# A helical minibinder against SarZ

The target is the HTH-type transcriptional regulator SarZ: MHAELQLDNQICFRLYTAARLVTQAYTPMLTALGITYPQYLVLMVLWETDELPVNDIARRLVLETNTITPLLQRMEKLGLVSRKRGKQDKRQQIVSLTEKGRALEEEAYAKIPTGMGEQLSACQLKPKDYQQLAQELDAIIESLKK

The starting design is a 70-residue minibinder: SKRLLVRAFRAMAEAAADDFALQAFGLSDGKPNGPNYDEEAERLRQEVRRNERAQAERNTRAFERWLDSQ

A model of the two together, with the target as the first chain:
Amino acid sequence: MHAELQLDNQICFRLYTAARLVTQAYTPMLTALGITYPQYLVLMVLWETDELPVNDIARRLVLETNTITPLLQRMEKLGLVSRKRGKQDKRQQIVSLTEKGRALEEEAYAKIPTGMGEQLSACQLKPKDYQQLAQELDAIIESLKK
Amino acid sequence: SKRLLVRAFRAMAEAAADDFALQAFGLSDGKPNGPNYDEEAERLRQEVRRNERAQAERNTRAFERWLDSQ
Repeated sequence: MHAELQLDNQICFRLYTAARLVTQAYTPMLTALGITYPQYLVLMVLWETDELPVNDIARRLVLETNTITPLLQRMEKLGLVSRKRGKQDKRQQIVSLTEKGRALEEEAYAKIPTGMGEQLSACQLKPKDYQQLAQELDAIIESLKK
Repeated sequence: SKRLLVRAFRAMAEAAADDFALQAFGLSDGKPNGPNYDEEAERLRQEVRRNERAQAERNTRAFERWLDSQ
């Protein structure tokens, strides 16, 4: 048996599995808010900085424009965001929160950190461990973006 | 063997692409013609799935080329 082919030794399997399980842990809280995890990611970007070009959102989420555009179209139909042509470059679309999309921020802030804390309570990672993990993940992400 | 590594990478990249598309439009997942079915959301989900799978294949080919250079 070749060691790099064993699932337990593959970093890719660990990353995929952890991401899938973390995303699943968000599901009860996000379902209560009426949104999905990718929609939540878009909203987090806009809650920090509203009125962004589509390409800026794609860049922040490390997604292709052809992936972010249908996601934004769905969110617009759900009344979470709106899209308008840019004033300086009319080929750009600027994405803004609606009242519904903005109102979700307070509700998410009240529910999601507490709920994720409960989901991860058995993990017992300390804040220092989370910081180190984030740095290593950022290095991997930056390497693969190119 | 190199072929086994490439096959494993492709399988996981495709699973990630499918999972993302499903999560992005989850209101239509798994229940065609059900009470919560949304035909537009399903069409958009399939569009995203195709785009993400195309990217997964490009990444798999890049991974294979990297292995060949080692």

The binder meets the target with two helices and the loop between them. Its first helix runs from target L5, C12 and Y16 to the surface around target T36 and P38. Its second lies along the target helix bearing T67, P70, Q73, R74 and K77. All structures and binding outcomes here come from prediction, and none has been measured. Each trial modifies the current lead, meaning the best design so far, and is judged against it.

## The first helix and the contacts near target P70

Trial 1 is F20I. Binder F20, in the first helix, rests against target P38, L63 and T67. The calculation disfavors the substitution. Isoleucine only grazes L63 and T67 and no longer reaches P38, probably because a short, branched side chain cannot span the surface that the ring covers.

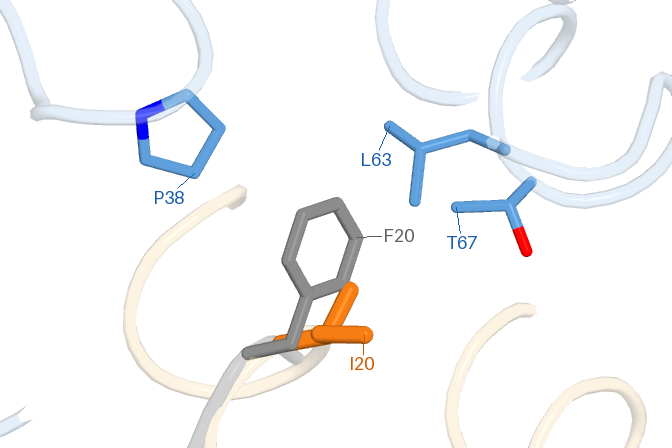
Binder substitution F20I beside target P38, L63 and T67, with the old side chain in gray, the new one in orange and target residues in blue. Only one of the repeated predictions is pictured each time, with dashes for its possible hydrogen bonds; the text counts only contacts that most of the models share.

Trial 2 combines A16L and D38E. Binder A16 sits against target Y16, while D38, in the binder's loop, forms a salt bridge with target R74. This pair is disfavored. Leucine still meets Y16, but glutamate finds no lasting partner despite keeping the charge. The cost could come from the lost bridge or from the added bulk at position 16.

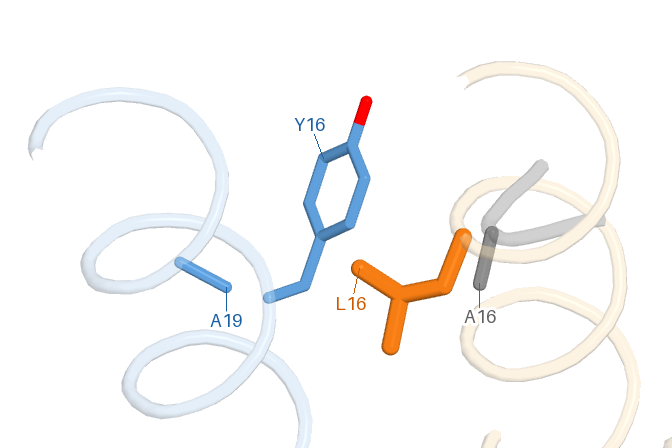
Binder substitution A16L with target Y16 and A19.

Trial 3 pairs A16M with Q23P. Binder A16 is the contact with target Y16, and binder Q23 lies against target T23 and P38 while making a backbone hydrogen bond to T36. The calculation strongly disfavors the result, and the binder can no longer be placed reliably. Proline lacks an amide hydrogen and tends to disrupt helices, which makes it a plausible culprit, but the methionine may contribute too.

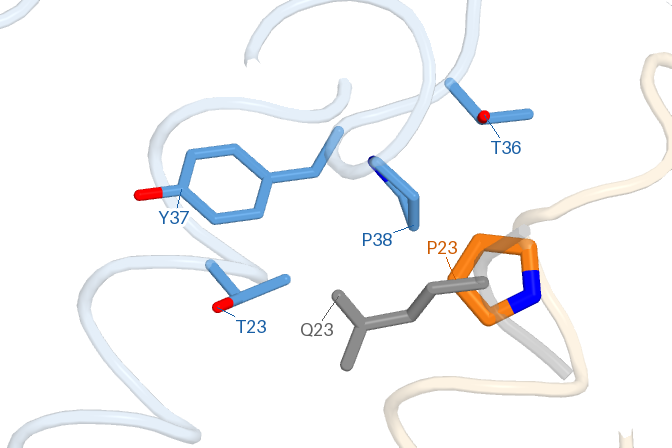
Binder substitution Q23P with target T23, T36, Y37 and P38.

Trial 4 makes L4V and V48D. Binder L4 touches target L5, and V48, in the second helix, leans on target P70. The variant is heavily disfavored, and its binding mode is uncertain. Pressing a carboxylate against a nonpolar proline ring would be costly, although that effect cannot be separated from the shortening of residue 4.

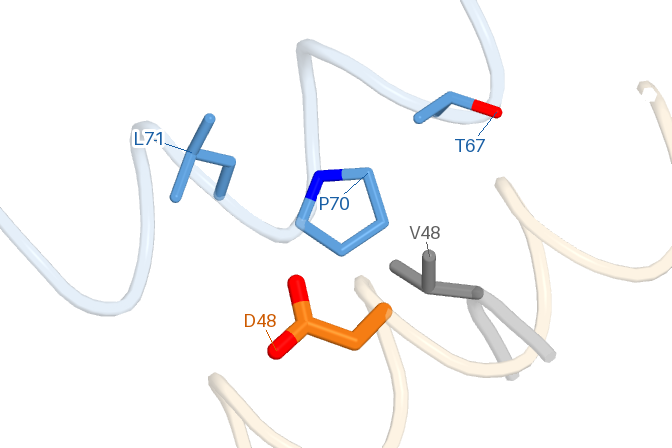
Binder substitution V48D, laid onto the earlier design's pose, with target T67, P70 and L71.

In trial 5 the substitution is E40L. Binder E40, in the second helix, hydrogen-bonds to target Q73 and lies along K77, with which it forms a salt bridge. Leucine is disfavored here. It only brushes these residues, and a new contact between binder L5 and target N9 does not compensate. This polar, positively charged patch seems to need a partner that can accept hydrogen bonds and offset the charge.

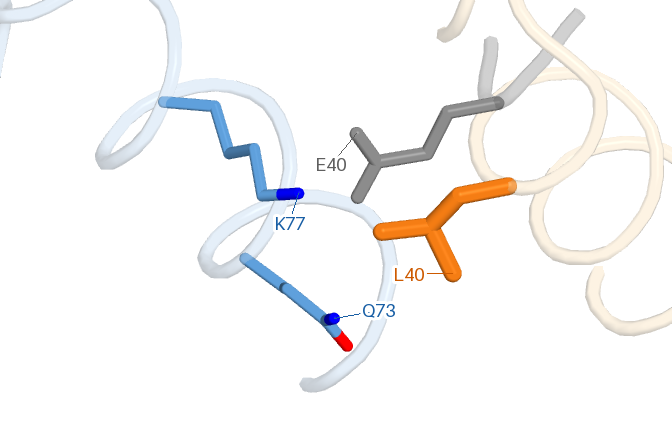
Binder substitution E40L with target Q73 and K77.

Trial 6, F20Y, returns to the binder ring that covers target P38, L63 and T67. The calculation is essentially indifferent, so phenylalanine stays. Tyrosine keeps the same partners, and elsewhere binder E40 picks up a salt bridge to target R74. Taken with the isoleucine result, this suggests that the ring's size and shape matter, while a hydroxyl is simply tolerated.

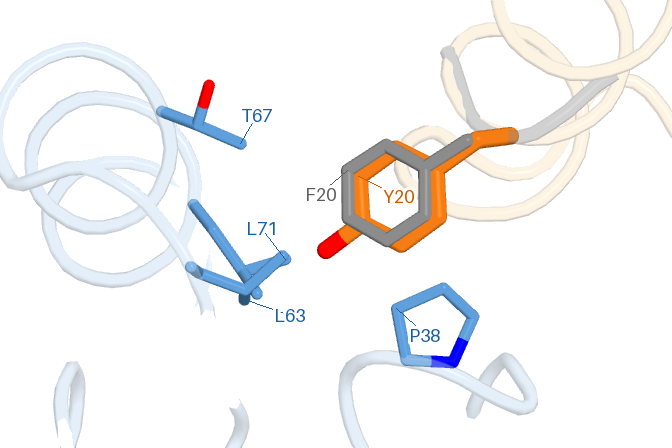
Binder substitution F20Y with target P38, L63, T67 and L71.

Trial 7 brings together L4Q and E40F, replacing the binder's contact with target L5 and its polar link to target Q73 and K77. The combination is strongly disfavored and yields no dependable model of the complex. Like leucine, phenylalanine cannot reproduce the glutamate's polar bonds. Both variants altered at position 4 have also fared very poorly, but each carries another substitution, so the role of L4 is unresolved.

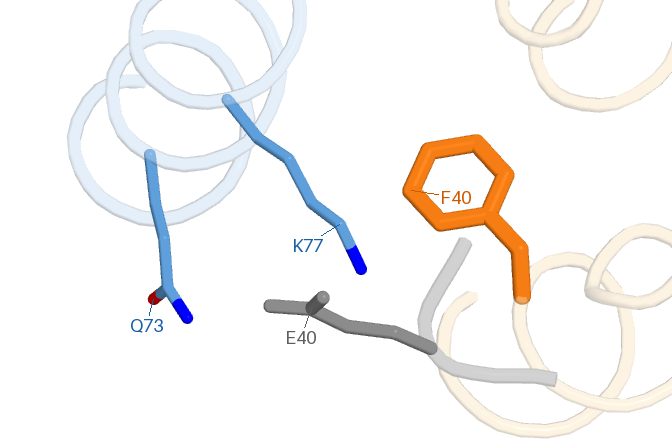
Binder substitution E40F, laid onto the earlier design's pose, with target Q73 and K77.

## The second helix and the surface around target T67

Trial 8 is E52Q. Binder E52 rests on target T67 and hydrogen-bonds to it. The substitution is neither favored nor disfavored, and it is not kept. Glutamine preserves both interactions, so a neutral threonine partner apparently has no need of the charge. Farther away, binder L5 gains a contact with target N9, and binder F9 with target C12.

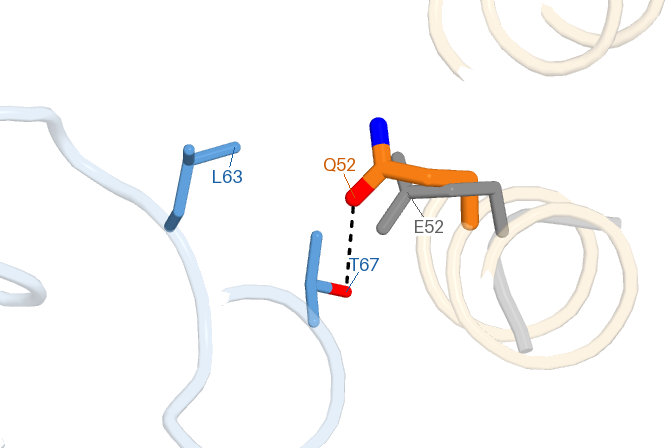
Binder substitution E52Q with target L63 and T67.

Trial 9 makes Q55R one helical turn farther on, where the binder's glutamine just skims E64 in a target loop. The calculation favors arginine, and this variant becomes the current lead. R55 lies against E64 and hydrogen-bonds to the backbone of target V62, while binder R58 now forms a salt bridge with E64. A long, positive side chain probably suits this acidic loop, which offers both a carboxylate and backbone carbonyls.

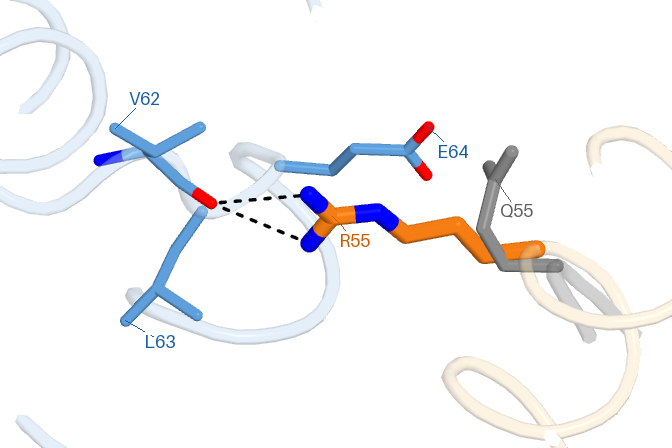
Binder substitution Q55R with target V62, L63 and E64.

Trial 10 introduces R45Y at a position in the binder's second helix that has no persistent contact with the target. The calculation registers no real change, and the current lead stands. Tyrosine does not engage the target either, which likely explains why such a different side chain matters so little.

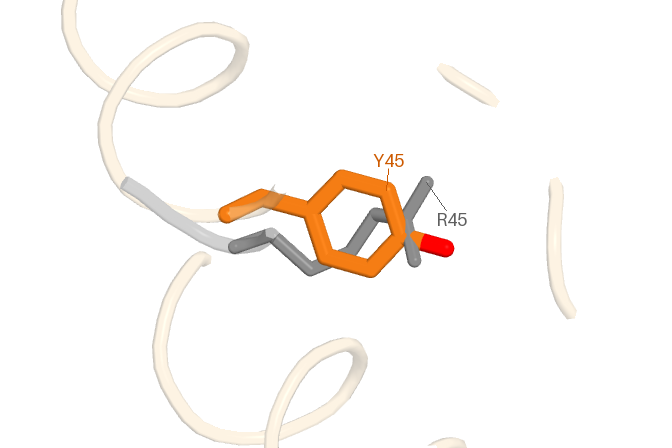
Binder substitution R45Y, with no target residue near enough to be drawn.

Trial 11 combines N51T and R58L. Binder N51 touches target N66 and hydrogen-bonds to its backbone, and binder R58 supplies the salt bridge to target E64. Together they are disfavored. Threonine contacts E64 and N66 without the hydrogen bond, and leucine does not engage the target. Binder R55 takes over the salt bridge, giving up its bond to V62 and its close packing against E64. The thinner polar network is a likely cause, though neither substitution is tested alone.

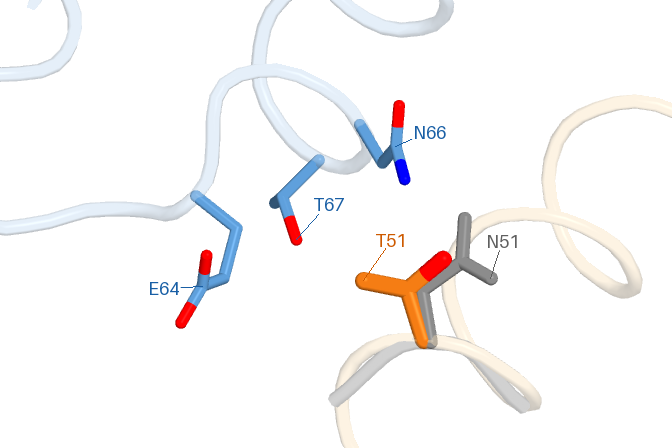
Binder substitution N51T with target E64, N66 and T67.

## The binder's loop and the flanking helices

Trial 12 joins G34L, in the binder's loop, with R45Y. Neither original residue has a stable contact with the target. The pair is favored by the calculation, and both substitutions pass into the current lead alongside R55. Binder L34 settles against target T31, G34 and I35, while Y45 still has no target partner. Because R45Y alone made no difference, the gain most likely comes from leucine covering additional target surface. That gain comes even though binder F25 loses touch with target P70 and L71 and binder D38 loses its bridge to R74.

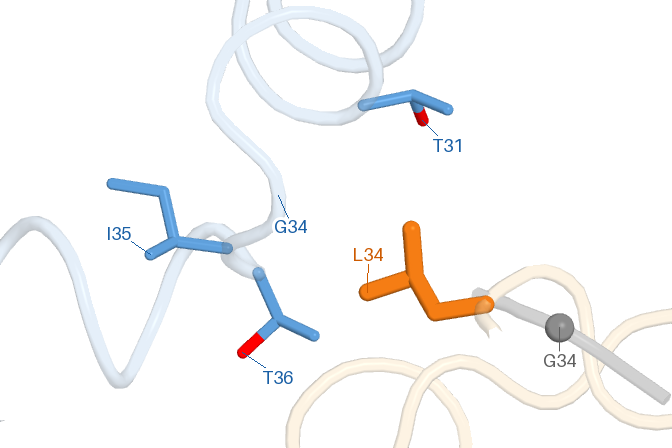
Binder substitution G34L with target T31, G34, I35 and T36, the old binder laid onto the new pose.

Trial 13 makes R3E and L22A, at first-helix positions that have no regular contact with the target. The outcome is about even, so neither is carried forward. The new residues also stay clear of the target. Binder F25 regains target P70 and L71 and binder N36 meets target L78, while binder E40 loses its hydrogen bond to Q73 and binder A41 leaves R74. These shifts may roughly cancel.

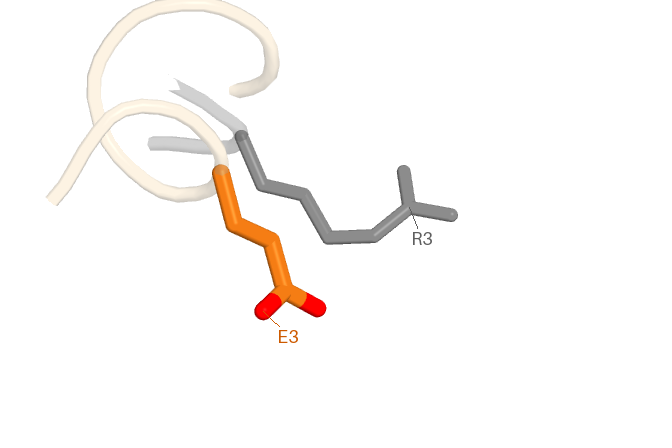
Binder substitution R3E, with no target residue near enough to be drawn.

Trial 14 is L44A. From the second helix, binder L44 nestles among target P70, Q73 and R74. The calculation disfavors the truncation. Alanine retains only a glancing contact with P70, suggesting that leucine's bulk is needed to cover the proline ring and the aliphatic stems of the glutamine and arginine.

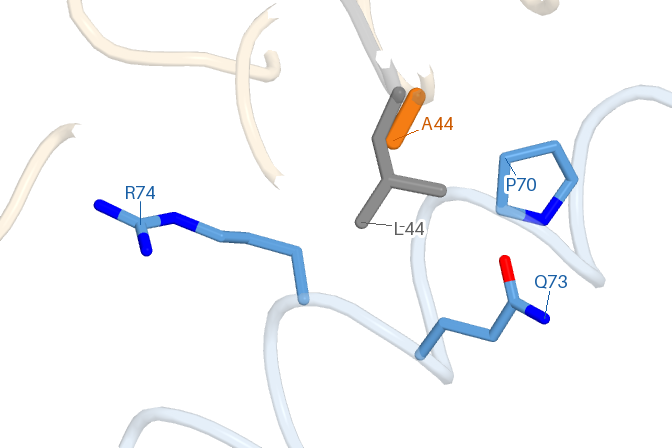
Binder substitution L44A with target P70, Q73 and R74.

Trial 15, G26Y, alters the loop just after the binder's first helix, where glycine lightly touches target T36. It is disfavored by a wide margin. Tyrosine makes no sustained contact with the target, and the backbone hydrogen bond from binder A24 to T36 disappears. Glycine may permit a turn or a close approach that a large side chain prevents.

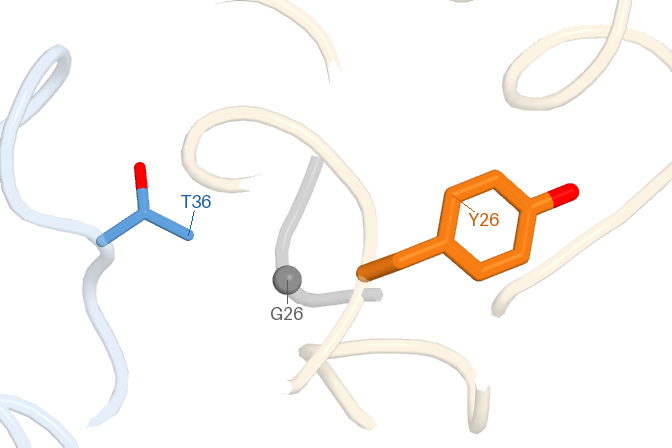
Binder substitution G26Y with target T36.

Trial 16 makes P35Y, next to L34 in the binder's loop, where proline has only a marginal contact with target R74. The calculation disfavors this variant. Tyrosine's contact with R74 is just as marginal, and binder L34 slips off target G34 and I35. Binder F25 recovers P70, binder D38 recovers its bridge to R74 and binder L5 meets target D8, but these do not make up the difference. The rigid proline may help hold the leucine in place.

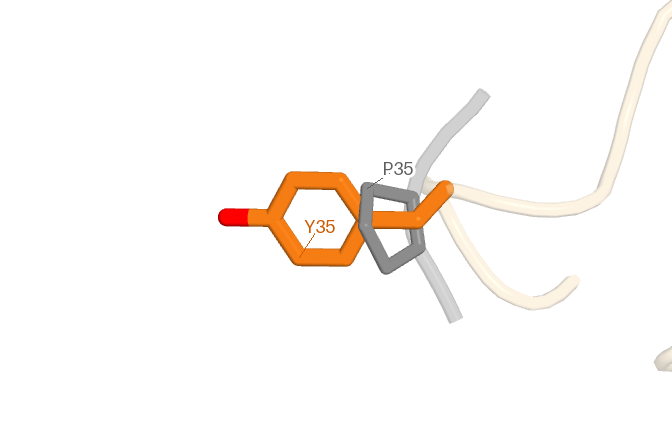
Binder substitution P35Y, with no target residue near enough to be drawn.

## The complex as a whole

The best design overall comes from trial 12 and carries G34L, R45Y and Q55R. The calculation strongly favors it over the start and models its interface with confidence.

Its sequence is: SKRLLVRAFRAMAEAAADDFALQAFGLSDGKPNLPNYDEEAERLYQEVRRNERARAERNTRAFERWLDSQ

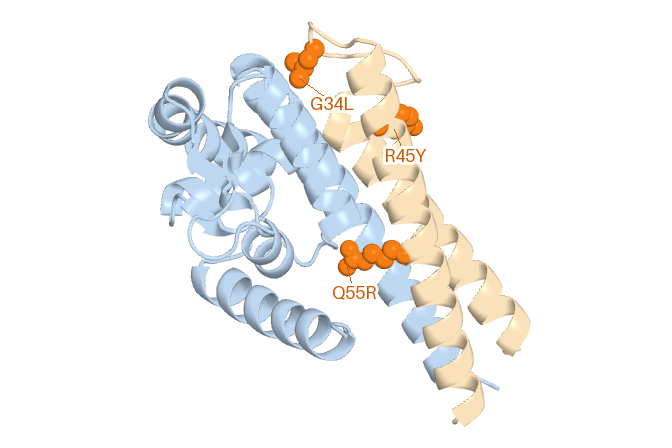
The whole final complex, with the target in pale blue, the binder in pale orange and the side chains that differ from the start as orange spheres.

## What SarZ wants from a binder

The predictions favor an aromatic ring at binder position 20, over target P38, L63 and T67, and a substantial hydrophobic side chain at 44, among target P70, Q73 and R74. They also favor leucine at 34, extending the interface to target T31, G34 and I35.

The preferred polar residues complement the target's charges: glutamate at binder 40 for target Q73 and K77, and arginine at 55 beside target E64, with binder R58 forming the salt bridge. At 52, either glutamate or glutamine can hydrogen-bond to target T67. Positions 3, 22 and 45 tolerate the changes tried.

The calculations argue against shrinking binder residues 20 or 44, making 40 hydrophobic, or putting tyrosine in place of G26 or P35, which seem to shape the loop. With less certainty, since the evidence comes from paired substitutions, they favor keeping binder L4, A16, Q23, V48 and N51, and avoiding proline in the first helix or an acid against target P70.